Researcher: Which surface of the target does this binder cover? The target is a Sel1 repeat family protein from Beggiatoa, possibly one domain of it, and the binder is an antibody Fv, a heavy and a light variable domain.
Target sequence: MMNLEKTDFSKTYWQAEQGNAEAQYQLGLMYSEGEATQQNFDRALFWLSKAARQGHPKAHYSLVLLRQIQRTQKRALQ
Starting binder: VH: QVHLQQSGAELMKPGASVKISCKATGYTFTGYLMEWVKQRPGHGLEWLGEIGFGIGYTHYNEKFKGKATFTTDTSSNTAYMQLSSLTSEDSAVYYCSRWEDSPKVDYWGQGTSVTVSS VL: DIVMTQATPSIPVTPGESVSISCRSNKSLLNSYGINQLYWFLQRPGQSPRLLIFRASTRGSGVPDRFSGSGSGTAFTLRISRVEAADVGIYFCLQGGSNNFTFGAGTKLELK

Co-folded model of the target and the binder:
Amino acid sequence: MMNLEKTDFSKTYWQAEQGNAEAQYQLGLMYSEGEATQQNFDRALFWLSKAARQGHPKAHYSLVLLRQIQRTQKRALQ
Amino acid sequence: QVHLQQSGAELMKPGASVKISCKATGYTFTGYLMEWVKQRPGHGLEWLGEIGFGIGYTHYNEKFKGKATFTTDTSSNTAYMQLSSLTSEDSAVYYCSRWEDSPKVDYWGQGTSVTVSS
Amino acid sequence: DIVMTQATPSIPVTPGESVSISCRSNKSLLNSYGINQLYWFLQRPGQSPRLLIFRASTRGSGVPDRFSGSGSGTAFTLRISRVEAADVGIYFCLQGGSNNFTFGAGTKLELK
Repeated sequence: MMNLEKTDFSKTYWQAEQGNAEAQYQLGLMYSEGEATQQNFDRALFWLSKAARQGHPKAHYSLVLLRQIQRTQKRALQ
Repeated sequence: QVHLQQSGAELMKPGASVKISCKATGYTFTGYLMEWVKQRPGHGLEWLGEIGFGIGYTHYNEKFKGKATFTTDTSSNTAYMQLSSLTSEDSAVYYCSRWEDSPKVDYWGQGTSVTVSS
Repeated sequence: DIVMTQATPSIPVTPGESVSISCRSNKSLLNSYGINQLYWFLQRPGQSPRLLIFRASTRGSGVPDRFSGSGSGTAFTLRISRVEAADVGIYFCLQGGSNNFTFGAGTKLELK
């Protein structure tokens, strides 16, 4: 439901700004996938990096994957 | 290699404002955190806050809100810190820095000395 | 804010000795992932700080293994075995367990 998705994004964003590492990880995933927000790889990298700094177990793996995707997209000039 | 080059020393009068630059080379810093650190003789290190390079994120140490303002210019790969309403308490060396969890390498600028005198 | 205390401002050493530097926090730095969000930095005379240890016990890249960190929660120790002349400088702990990073006041390591 669209209202629940908007509420989930806003709550996640606020929790991420407060330093919650799980929220930072989820926010990074939302930006990387374009879920509940417009896709933005720079913001995804940023929030995943903050989660990784805290030792979030999945954040480093997600960073590696996202950097690979972003590098491929930058090289794909048509 | 990654390098952070800061602007040169500043001699300032009380009440003025100063803007310190930190130019990053050897890597595109967009999406990375940049930390600002103050060092006064005899007072150790104080964290001023951080900025997300080119992504619209800033977080200030409450002690320095209103004193320090962070900006970035992604086209020149440069971060800036402005200090306003200078007093003698602002006389210090200021560093820009980046922590990175993997491969656990940190980068520091060489420091910018700000001296506030009458 | 989390308060970081380095109770010893200065430690005189002779090269070849081992030394320990203490750092305490008023709140636990151990997060829900089992990570102590504690850093150690060294600032040599006339130089910028550099990272030695993160997560209380993990050495930064290129840091010799004679530097080791230990501790958990609110009490942390940096141990330097076989001190060298190049190890002189000020050692700072830094907490990353809150939104506002806080340094300890520093412990100066100096030659006797």

Modeller: It covers a helical face rich in positive charge, with a greasy patch at one side and a short loop at the other. The helices offer L45 and F46 as the patch, K50, R53 and R67 as the main charges, and D42 as an acidic spot; G55, H56 and P57 form the loop. The heavy chain takes most of the helices: H:E35 and H:E50 pair with R53, H:E50 also with K50, and H:I55 and H:Y57 lie against F46. In the light chain, L:Y33 covers the loop and L:F101 rests on R53. Residues are counted sequentially along each chain, not by an antibody scheme. Every structure and every binding effect discussed here is computed; none has been measured in a laboratory.

Researcher: The starting design is the first template. Thinking about H:G52F/H:E100N for the binder. Worth it?

Modeller: Probably, yes; a large gain in binding is predicted, so this mutant becomes the template. H:G52, in CDR-H2, only grazes F46, whereas H:F52 lies across L45 and F46. In CDR-H3, H:E100 has slight contact with R67, and H:N100 sits against R53 instead. Nearby, H:D101 gains a salt bridge with R67. A likely reason is that an aromatic ring gives the greasy patch a partner that glycine cannot, but the two substitutions come together and the credit can't be divided.

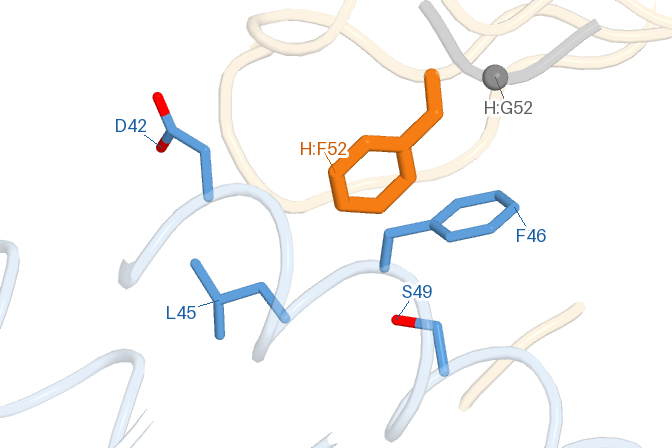
Close-up of H:G52F near D42, L45, F46 and S49 of the target, with the old side chain in gray, the new one in orange and the target in blue. In every panel, a dashed line is a polar contact in that particular model; the description keeps to bonds found in a majority of the models.

Researcher: Now H:F52L/H:N100V. Is binding to the target predicted to be lower or higher?

Modeller: Lower, by a wide margin, so the template stays. In the template, H:F52 covers L45 and F46, and H:N100 touches R53. For H:L52 and H:V100 the model gives no placement reliable enough to read contacts from. Leucine is greasy too, so the loss can't be put down to polarity, and the contacts don't explain it.

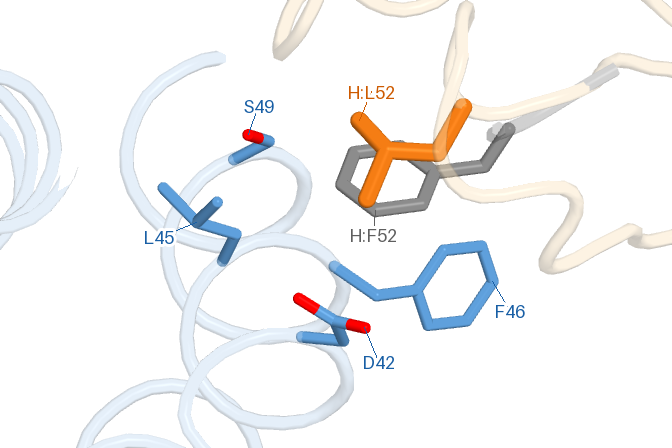
Close-up of H:F52L, with D42, L45, F46 and S49 of the target.

Researcher: Describe the predicted binding consequence of H:Y57L/H:D101V.

Modeller: Decline. It is a plain one, and the template is kept. H:Y57, in CDR-H2, lies on F46; H:L57 still does, and reaches R43 as well. H:D101, in CDR-H3, touches S49 and pairs with R67, while H:V101 has just a slight contact with R53. Valine has no charge to offer R67, which probably hurts, though H:Y57L may contribute.

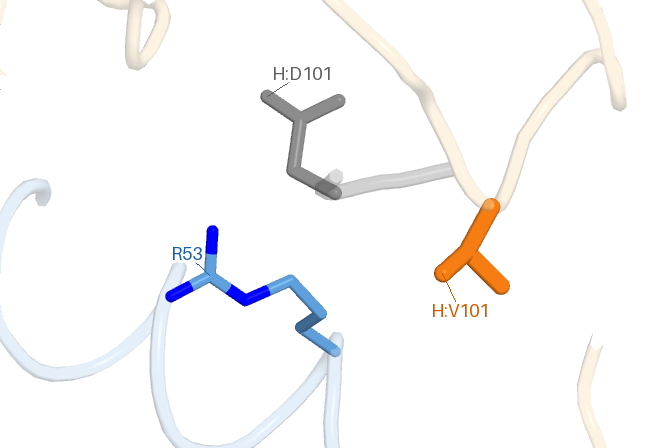
Close-up of H:D101V beside R53 of the target, with the old binder laid onto the new pose.

Researcher: Is the H:Y32A/H:G54R mutant predicted to be a poorer binder than the template?

Modeller: Yes, a much poorer binder, and it is not carried forward. H:Y32, in CDR-H1, rests on R67; H:A32 keeps no lasting hold on the target. H:G54, in CDR-H2, hardly meets D42, while H:R54 forms a salt bridge with it. So a sensible new charge pair appears and the prediction still falls sharply. Perhaps alanine is simply too small to replace the tyrosine's contact with R67, but the substitutions aren't separated.

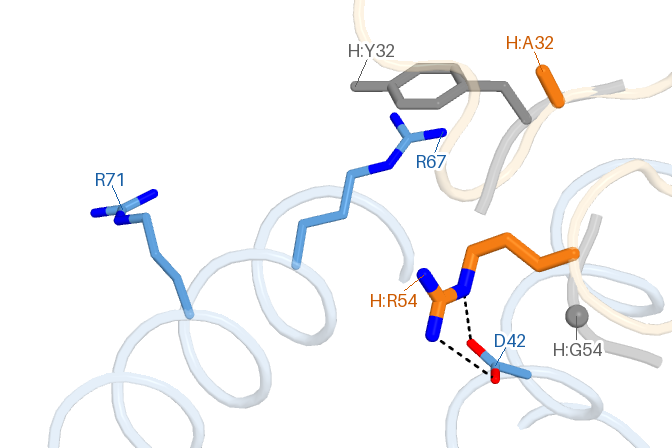
Close-up of H:G54R and H:Y32A, with D42, R67 and R71 of the target.

Researcher: H:Y32E/H:D101H puts an acid at one of those positions and removes one at another. Does it make the predicted association less stable?

Modeller: Yes, much less stable, and the template stands. H:Y32 lies on R67, but H:E32 only brushes it, despite the opposite charge. H:D101 gives up its salt bridge with R67 and its contact with S49, and H:H101 lies against R53. H:Y57 picks up D42 and R43, yet H:I55 lets go of R43 and F46. The likeliest reason is that R67 loses both its tyrosine and its acidic partner.

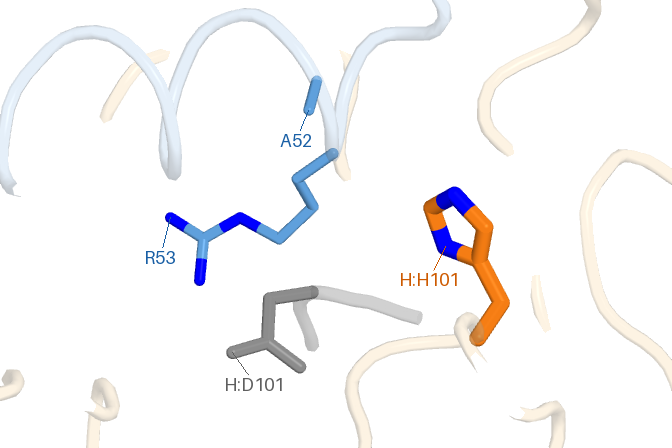
Close-up of H:D101H near A52 and R53 of the target, with the old binder laid onto the new pose.

Researcher: Thinking about H:E50Q/H:Y57M, both in CDR-H2. Worth it?

Modeller: Probably not; binding is predicted to fall, plainly though not drastically, so the template remains. H:E50 has a salt bridge with R53, and H:Q50 has a hydrogen bond to K50 instead. H:Y57 covers F46; H:M57 covers F46 and W47. The greasy contact survives the change, so the lost charge pairing is the more visible cost. That is an inference, since both substitutions are present.

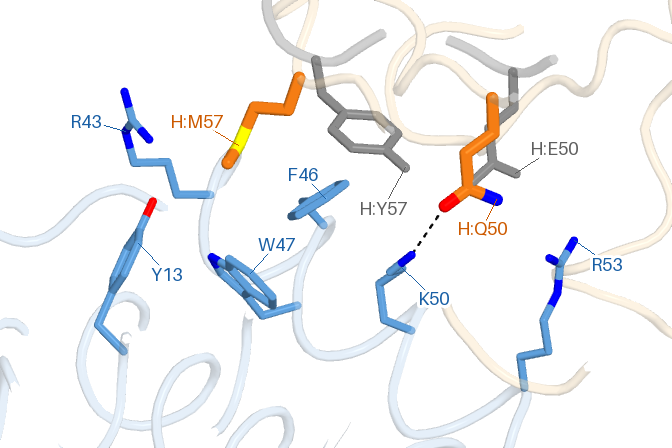
Close-up of H:Y57M and H:E50Q, with Y13, R43, F46, W47, K50 and R53 of the target.

Researcher: H:D101T/L:N31T changes one residue in each chain. Is predicted binding lower or higher?

Modeller: Lower, by a plain margin, and the mutant is dropped. H:D101 bridges to R67 and touches S49, while H:T101 has only faint contact with A52 and R53. In CDR-L1, L:N31 hydrogen-bonds to the backbone of Q54, and L:T31 does the same. The visible loss is therefore on the heavy chain, where threonine is polar but carries no charge for R67.

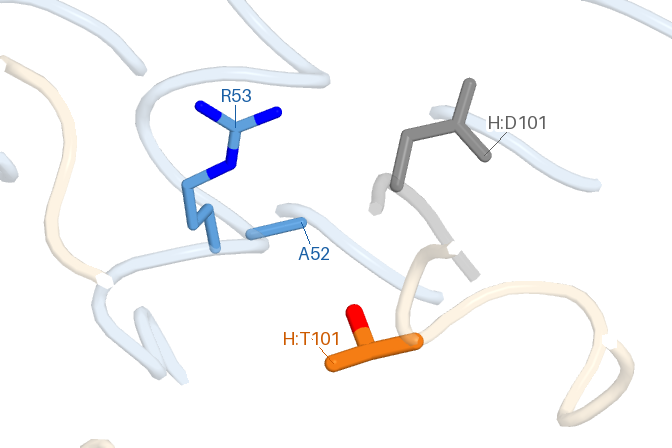
Close-up of H:D101T near A52 and R53 of the target, with the old binder laid onto the new pose.

Researcher: What is the predicted consequence of L:N99D/L:F101Y?

Modeller: None, or near enough, so the template is unchanged. Both residues are in CDR-L3. L:N99 has a marginal contact with K50, and L:D99 has no stable one. L:F101 lies on R53, and L:Y101 stays there while adding a hydrogen bond to it. Tyrosine keeps the aromatic ring, which may be why the swap is tolerated. H:N100 also loses its contact with R53, without visible harm to the prediction.

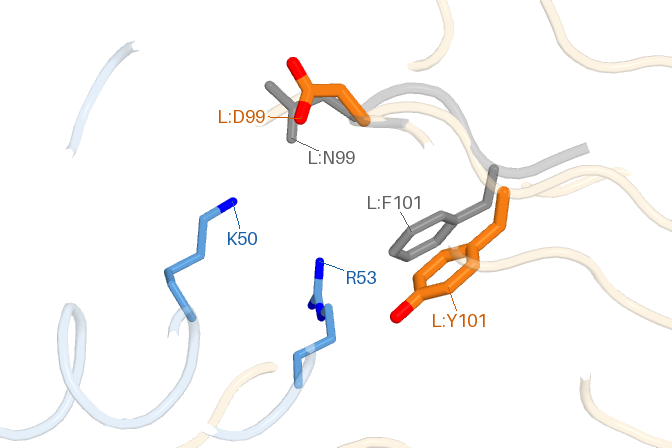
Close-up of L:F101Y and L:N99D, with K50 and R53 of the target.

Researcher: H:Y32D/H:Y57L revisits two heavy-chain positions. Is this mutant predicted to be a poorer binder than the template?

Modeller: Yes, a poorer binder, so nothing is carried forward. H:Y32 sits on R67, and H:D32 makes no steady contact with the target. H:Y57 lies on F46, and H:L57 touches R43 and F46. H:I55 loses both of those target residues. As with alanine and glutamate at H:32, the contact between tyrosine and R67 isn't replaced, and a negative charge alone doesn't appear to make up for the ring.

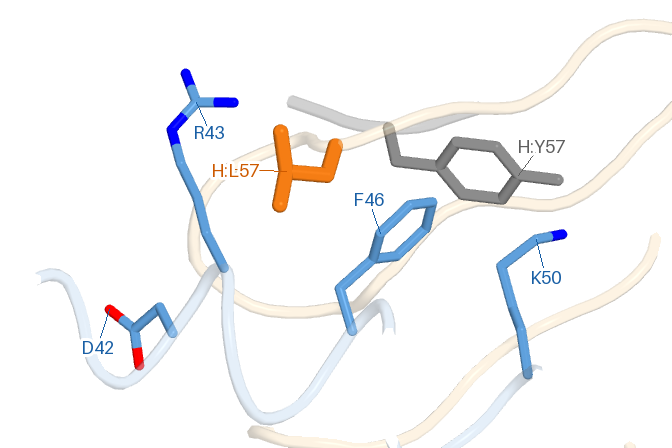
Close-up of H:Y57L, with D42, R43, F46 and K50 of the target.

Researcher: Does H:Y57L/L:R55P make the predicted association less stable?

Modeller: Yes, less stable by a plain margin, and the template holds. H:L57 again reaches R43 and F46 where H:Y57 has F46, and H:I55 again loses its grip on both. In CDR-L2, L:R55 hydrogen-bonds to the backbone of A52, whereas L:P55 has no lasting contact. Proline's side chain can't form such a bond, so that loss is a plausible part of the cost, with H:Y57L possibly the other part.

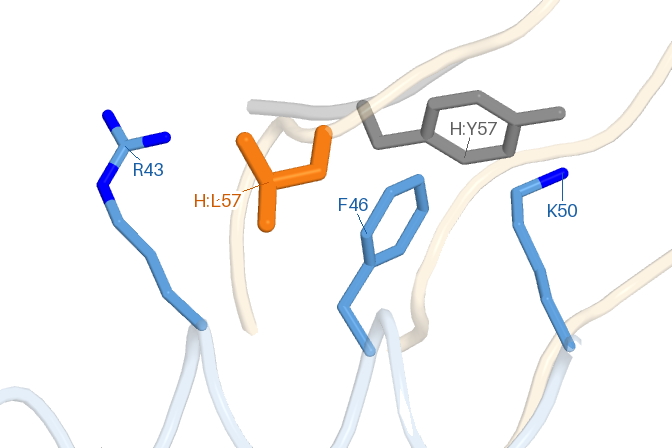
Close-up of H:Y57L, with R43, F46 and K50 of the target.

Researcher: Thinking about H:L33F/H:W99N for the binder. Worth it?

Modeller: Probably, yes; a gain in binding is predicted, and this mutant becomes the new template. H:L33, in CDR-H1, has only light contact with F46, S49 and R53. H:F33 lies firmly against all three and K50. In CDR-H3, H:W99 has no steady contact and H:N99 only a faint one with R53. H:F52 now reaches S49, and L:R55 also bonds to the backbone of R53. The larger aromatic side chain at H:33 is the likely source of the gain, though H:W99N isn't tested apart from it.

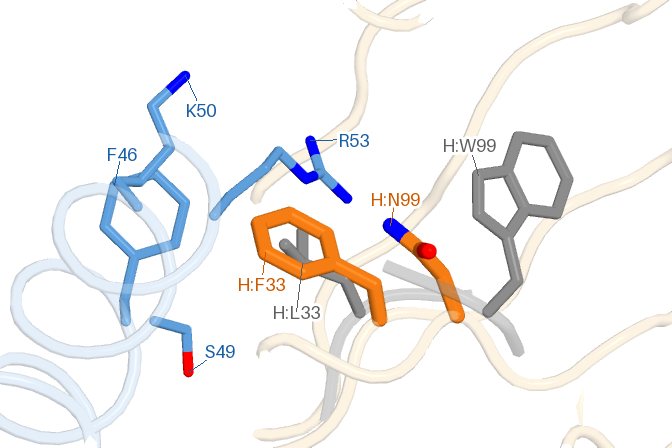
Close-up of H:L33F and H:W99N, with F46, S49, K50 and R53 of the target.

Researcher: On that new template, H:V105F/L:F101Y. Is predicted binding lower or higher?

Modeller: Lower, plainly, so the template stays. H:V105, in CDR-H3, has no steady target contact, and neither does H:F105. L:F101 lies on R53, while L:Y101 hydrogen-bonds to it. H:K104 gains contact with R53, but L:R55 loses its bonds to the backbones of A52 and R53. L:F101Y is neutral alongside L:N99D on the earlier template, so suspicion leans towards H:V105F, but the contacts don't settle it.

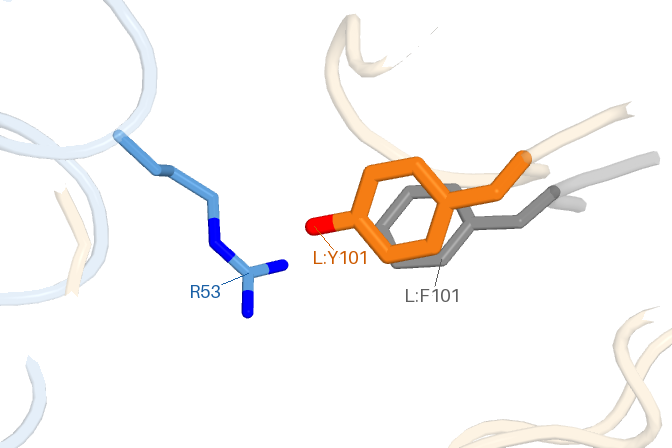
Close-up of L:F101Y beside R53 of the target.

Researcher: A verdict on the predicted consequence of H:F33V/H:D101E?

Modeller: Decline, and a large one; the template is kept. H:F33 covers F46, S49, K50 and R53, while H:V33 has slight contact with R53 alone. H:D101 pairs with R67. H:E101 keeps the negative charge but not that salt bridge: it lies on L63, and its backbone bonds to H60. Valine is probably too small to fill the phenylalanine's place, and the lost charge pair may add to the damage.

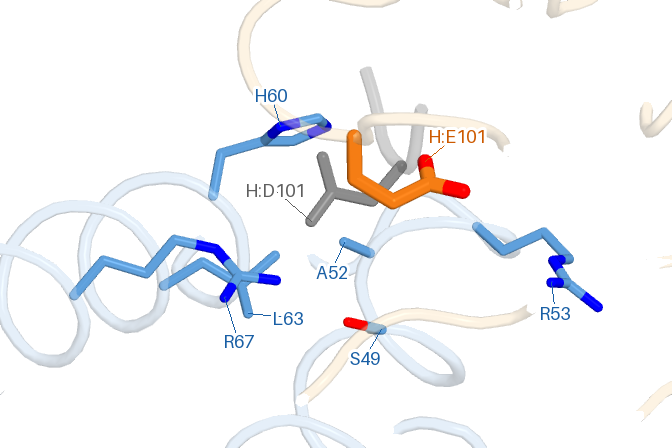
Close-up of H:D101E, with S49, A52, R53, H60, L63 and R67 of the target.

Researcher: Is the H:N99E/H:S102A mutant, with two CDR-H3 substitutions, predicted to be a poorer binder than the template?

Modeller: No, an equivalent one, so the template doesn't change. H:N99 has a faint contact with R53, and H:E99 has no steady one. H:S102 sits on H60, while H:A102 has slight contact with H60 and V64. Little is at stake at either position, which may be why little changes. H:F52 also loses S49, and L:R55 its bond to the backbone of R53, so neither contact looks decisive.

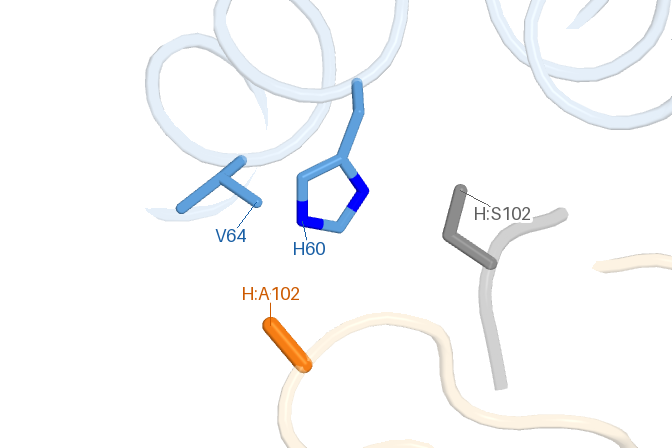
Close-up of H:S102A near H60 and V64 of the target, with the old binder laid onto the new pose.

Researcher: Does H:F33Q/H:N99R make the predicted association less stable?

Modeller: Yes, far less stable, and the mutant is set aside. H:F33's broad contact with F46, S49, K50 and R53 shrinks to H:Q33 lightly meeting S49 and R53. H:N99 has slight contact with R53, and H:R99 places a second positive charge close to it. Losing the aromatic ring and adding like charge both plausibly hurt, and the prediction doesn't say which matters more.

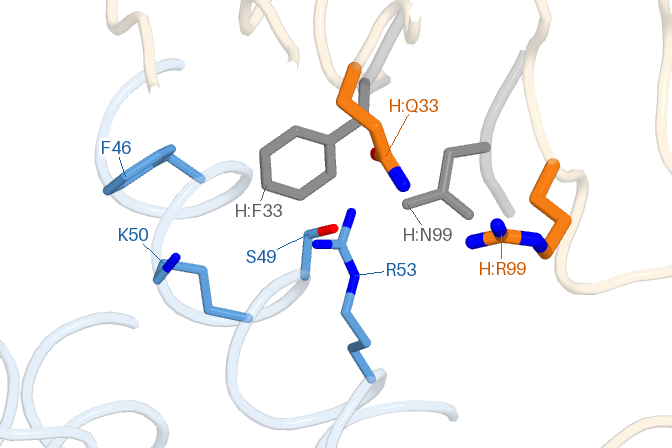
Close-up of H:F33Q and H:N99R, with F46, S49, K50 and R53 of the target.

Researcher: Thinking about H:F52Y/L:Y33W, which keeps an aromatic at both positions. Worth it?

Modeller: Probably not; binding is predicted to fall a long way, so the template stands. H:F52 covers L45, F46 and S49. H:Y52 keeps L45 and F46 and hydrogen-bonds to their backbones, but loses S49. In CDR-L1, L:Y33 covers A21, G55, H56 and P57, and L:W33 exchanges G55 for E22. Most contacts survive, so they don't account for so large a drop.

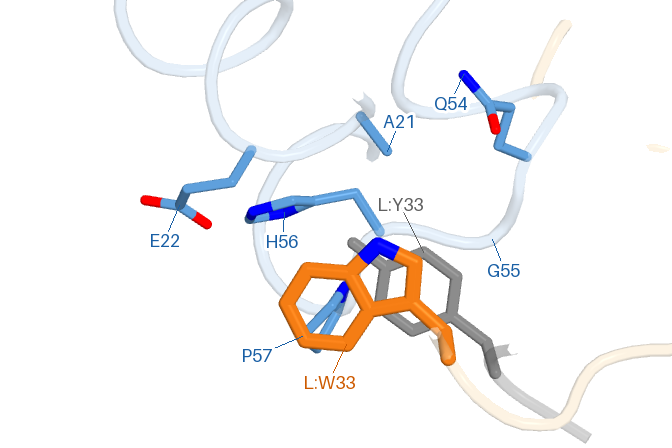
Close-up of L:Y33W, with A21, E22, Q54, G55, H56 and P57 of the target.

Researcher: And H:S102A/L:Q37L: is predicted binding lower or higher?

Modeller: Neither; essentially the same, and the template is retained. H:S102 and H:A102 both rest on H60. L:Q37, in CDR-L1, hydrogen-bonds to the backbone of R53, while L:L37 can't and touches R53 only lightly. That bond seems to contribute little to the predicted binding.

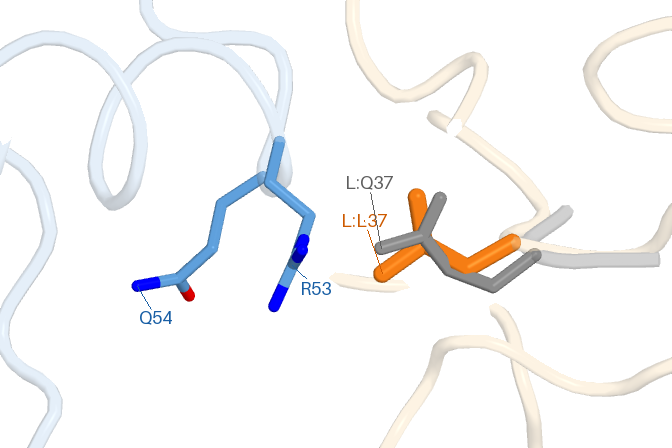
Close-up of L:Q37L, with R53 and Q54 of the target.

Researcher: Which design is the overall best, then?

Modeller: The H:L33F/H:W99N mutant, which also carries H:G52F/H:E100N. Its binding is predicted to be far better than the starting design's, and its modelled interface is confident.
Final binder: VH: QVHLQQSGAELMKPGASVKISCKATGYTFTGYFMEWVKQRPGHGLEWLGEIFFGIGYTHYNEKFKGKATFTTDTSSNTAYMQLSSLTSEDSAVYYCSRNNDSPKVDYWGQGTSVTVSS VL: DIVMTQATPSIPVTPGESVSISCRSNKSLLNSYGINQLYWFLQRPGQSPRLLIFRASTRGSGVPDRFSGSGSGTAFTLRISRVEAADVGIYFCLQGGSNNFTFGAGTKLELK

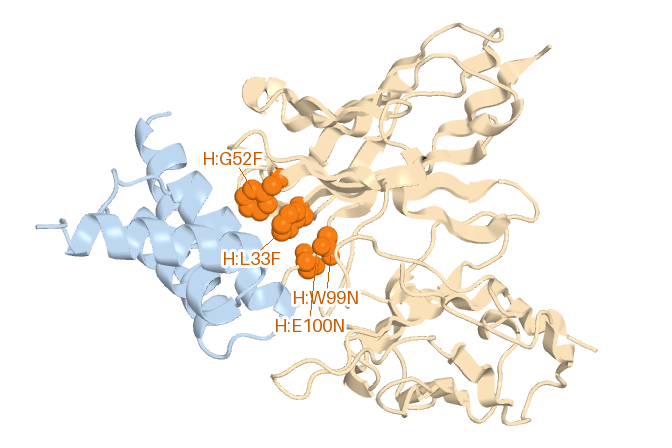
The whole final complex, with the target in pale blue, the binder in pale orange and the side chains that differ from the start as orange spheres.

Researcher: What does this target want from a binder?

Modeller: The predictions favor phenylalanine at H:33 and H:52, over the patch around F46. At H:33, valine and glutamine both go with large predicted losses; at H:52, leucine and even tyrosine do, always with a second substitution present. Beside the patch, they favor tyrosine at H:57, since leucine and methionine appear only in weaker mutants, though they keep contact with F46.

The positive charges call for acids in the right places. H:D101 is favored for R67: valine, histidine, threonine and glutamate all lose the salt bridge in mutants predicted to be worse. H:E50 is favored for R53, on the evidence of one paired substitution. H:E35 also pairs with R53 but is never varied. An acid isn't a cure-all, though: H:Y32 is favored over alanine, glutamate and aspartate, none of which keeps its contact with R67.

On the light chain, L:Y33 covers the loop and L:R55 bonds to nearby backbone, but each is varied only beside a suspect heavy-chain change, so their weight is uncertain. There is more freedom at H:102, where alanine is tolerated twice, and apparently at L:37 and L:99.

What to avoid, on these predictions, is small or polar side chains at H:33, loss of the acid at H:101, and probably extra positive charge near R53. Nor should a new contact be taken as a gain in itself: H:G54R wins a salt bridge with D42 in a mutant predicted to bind far worse.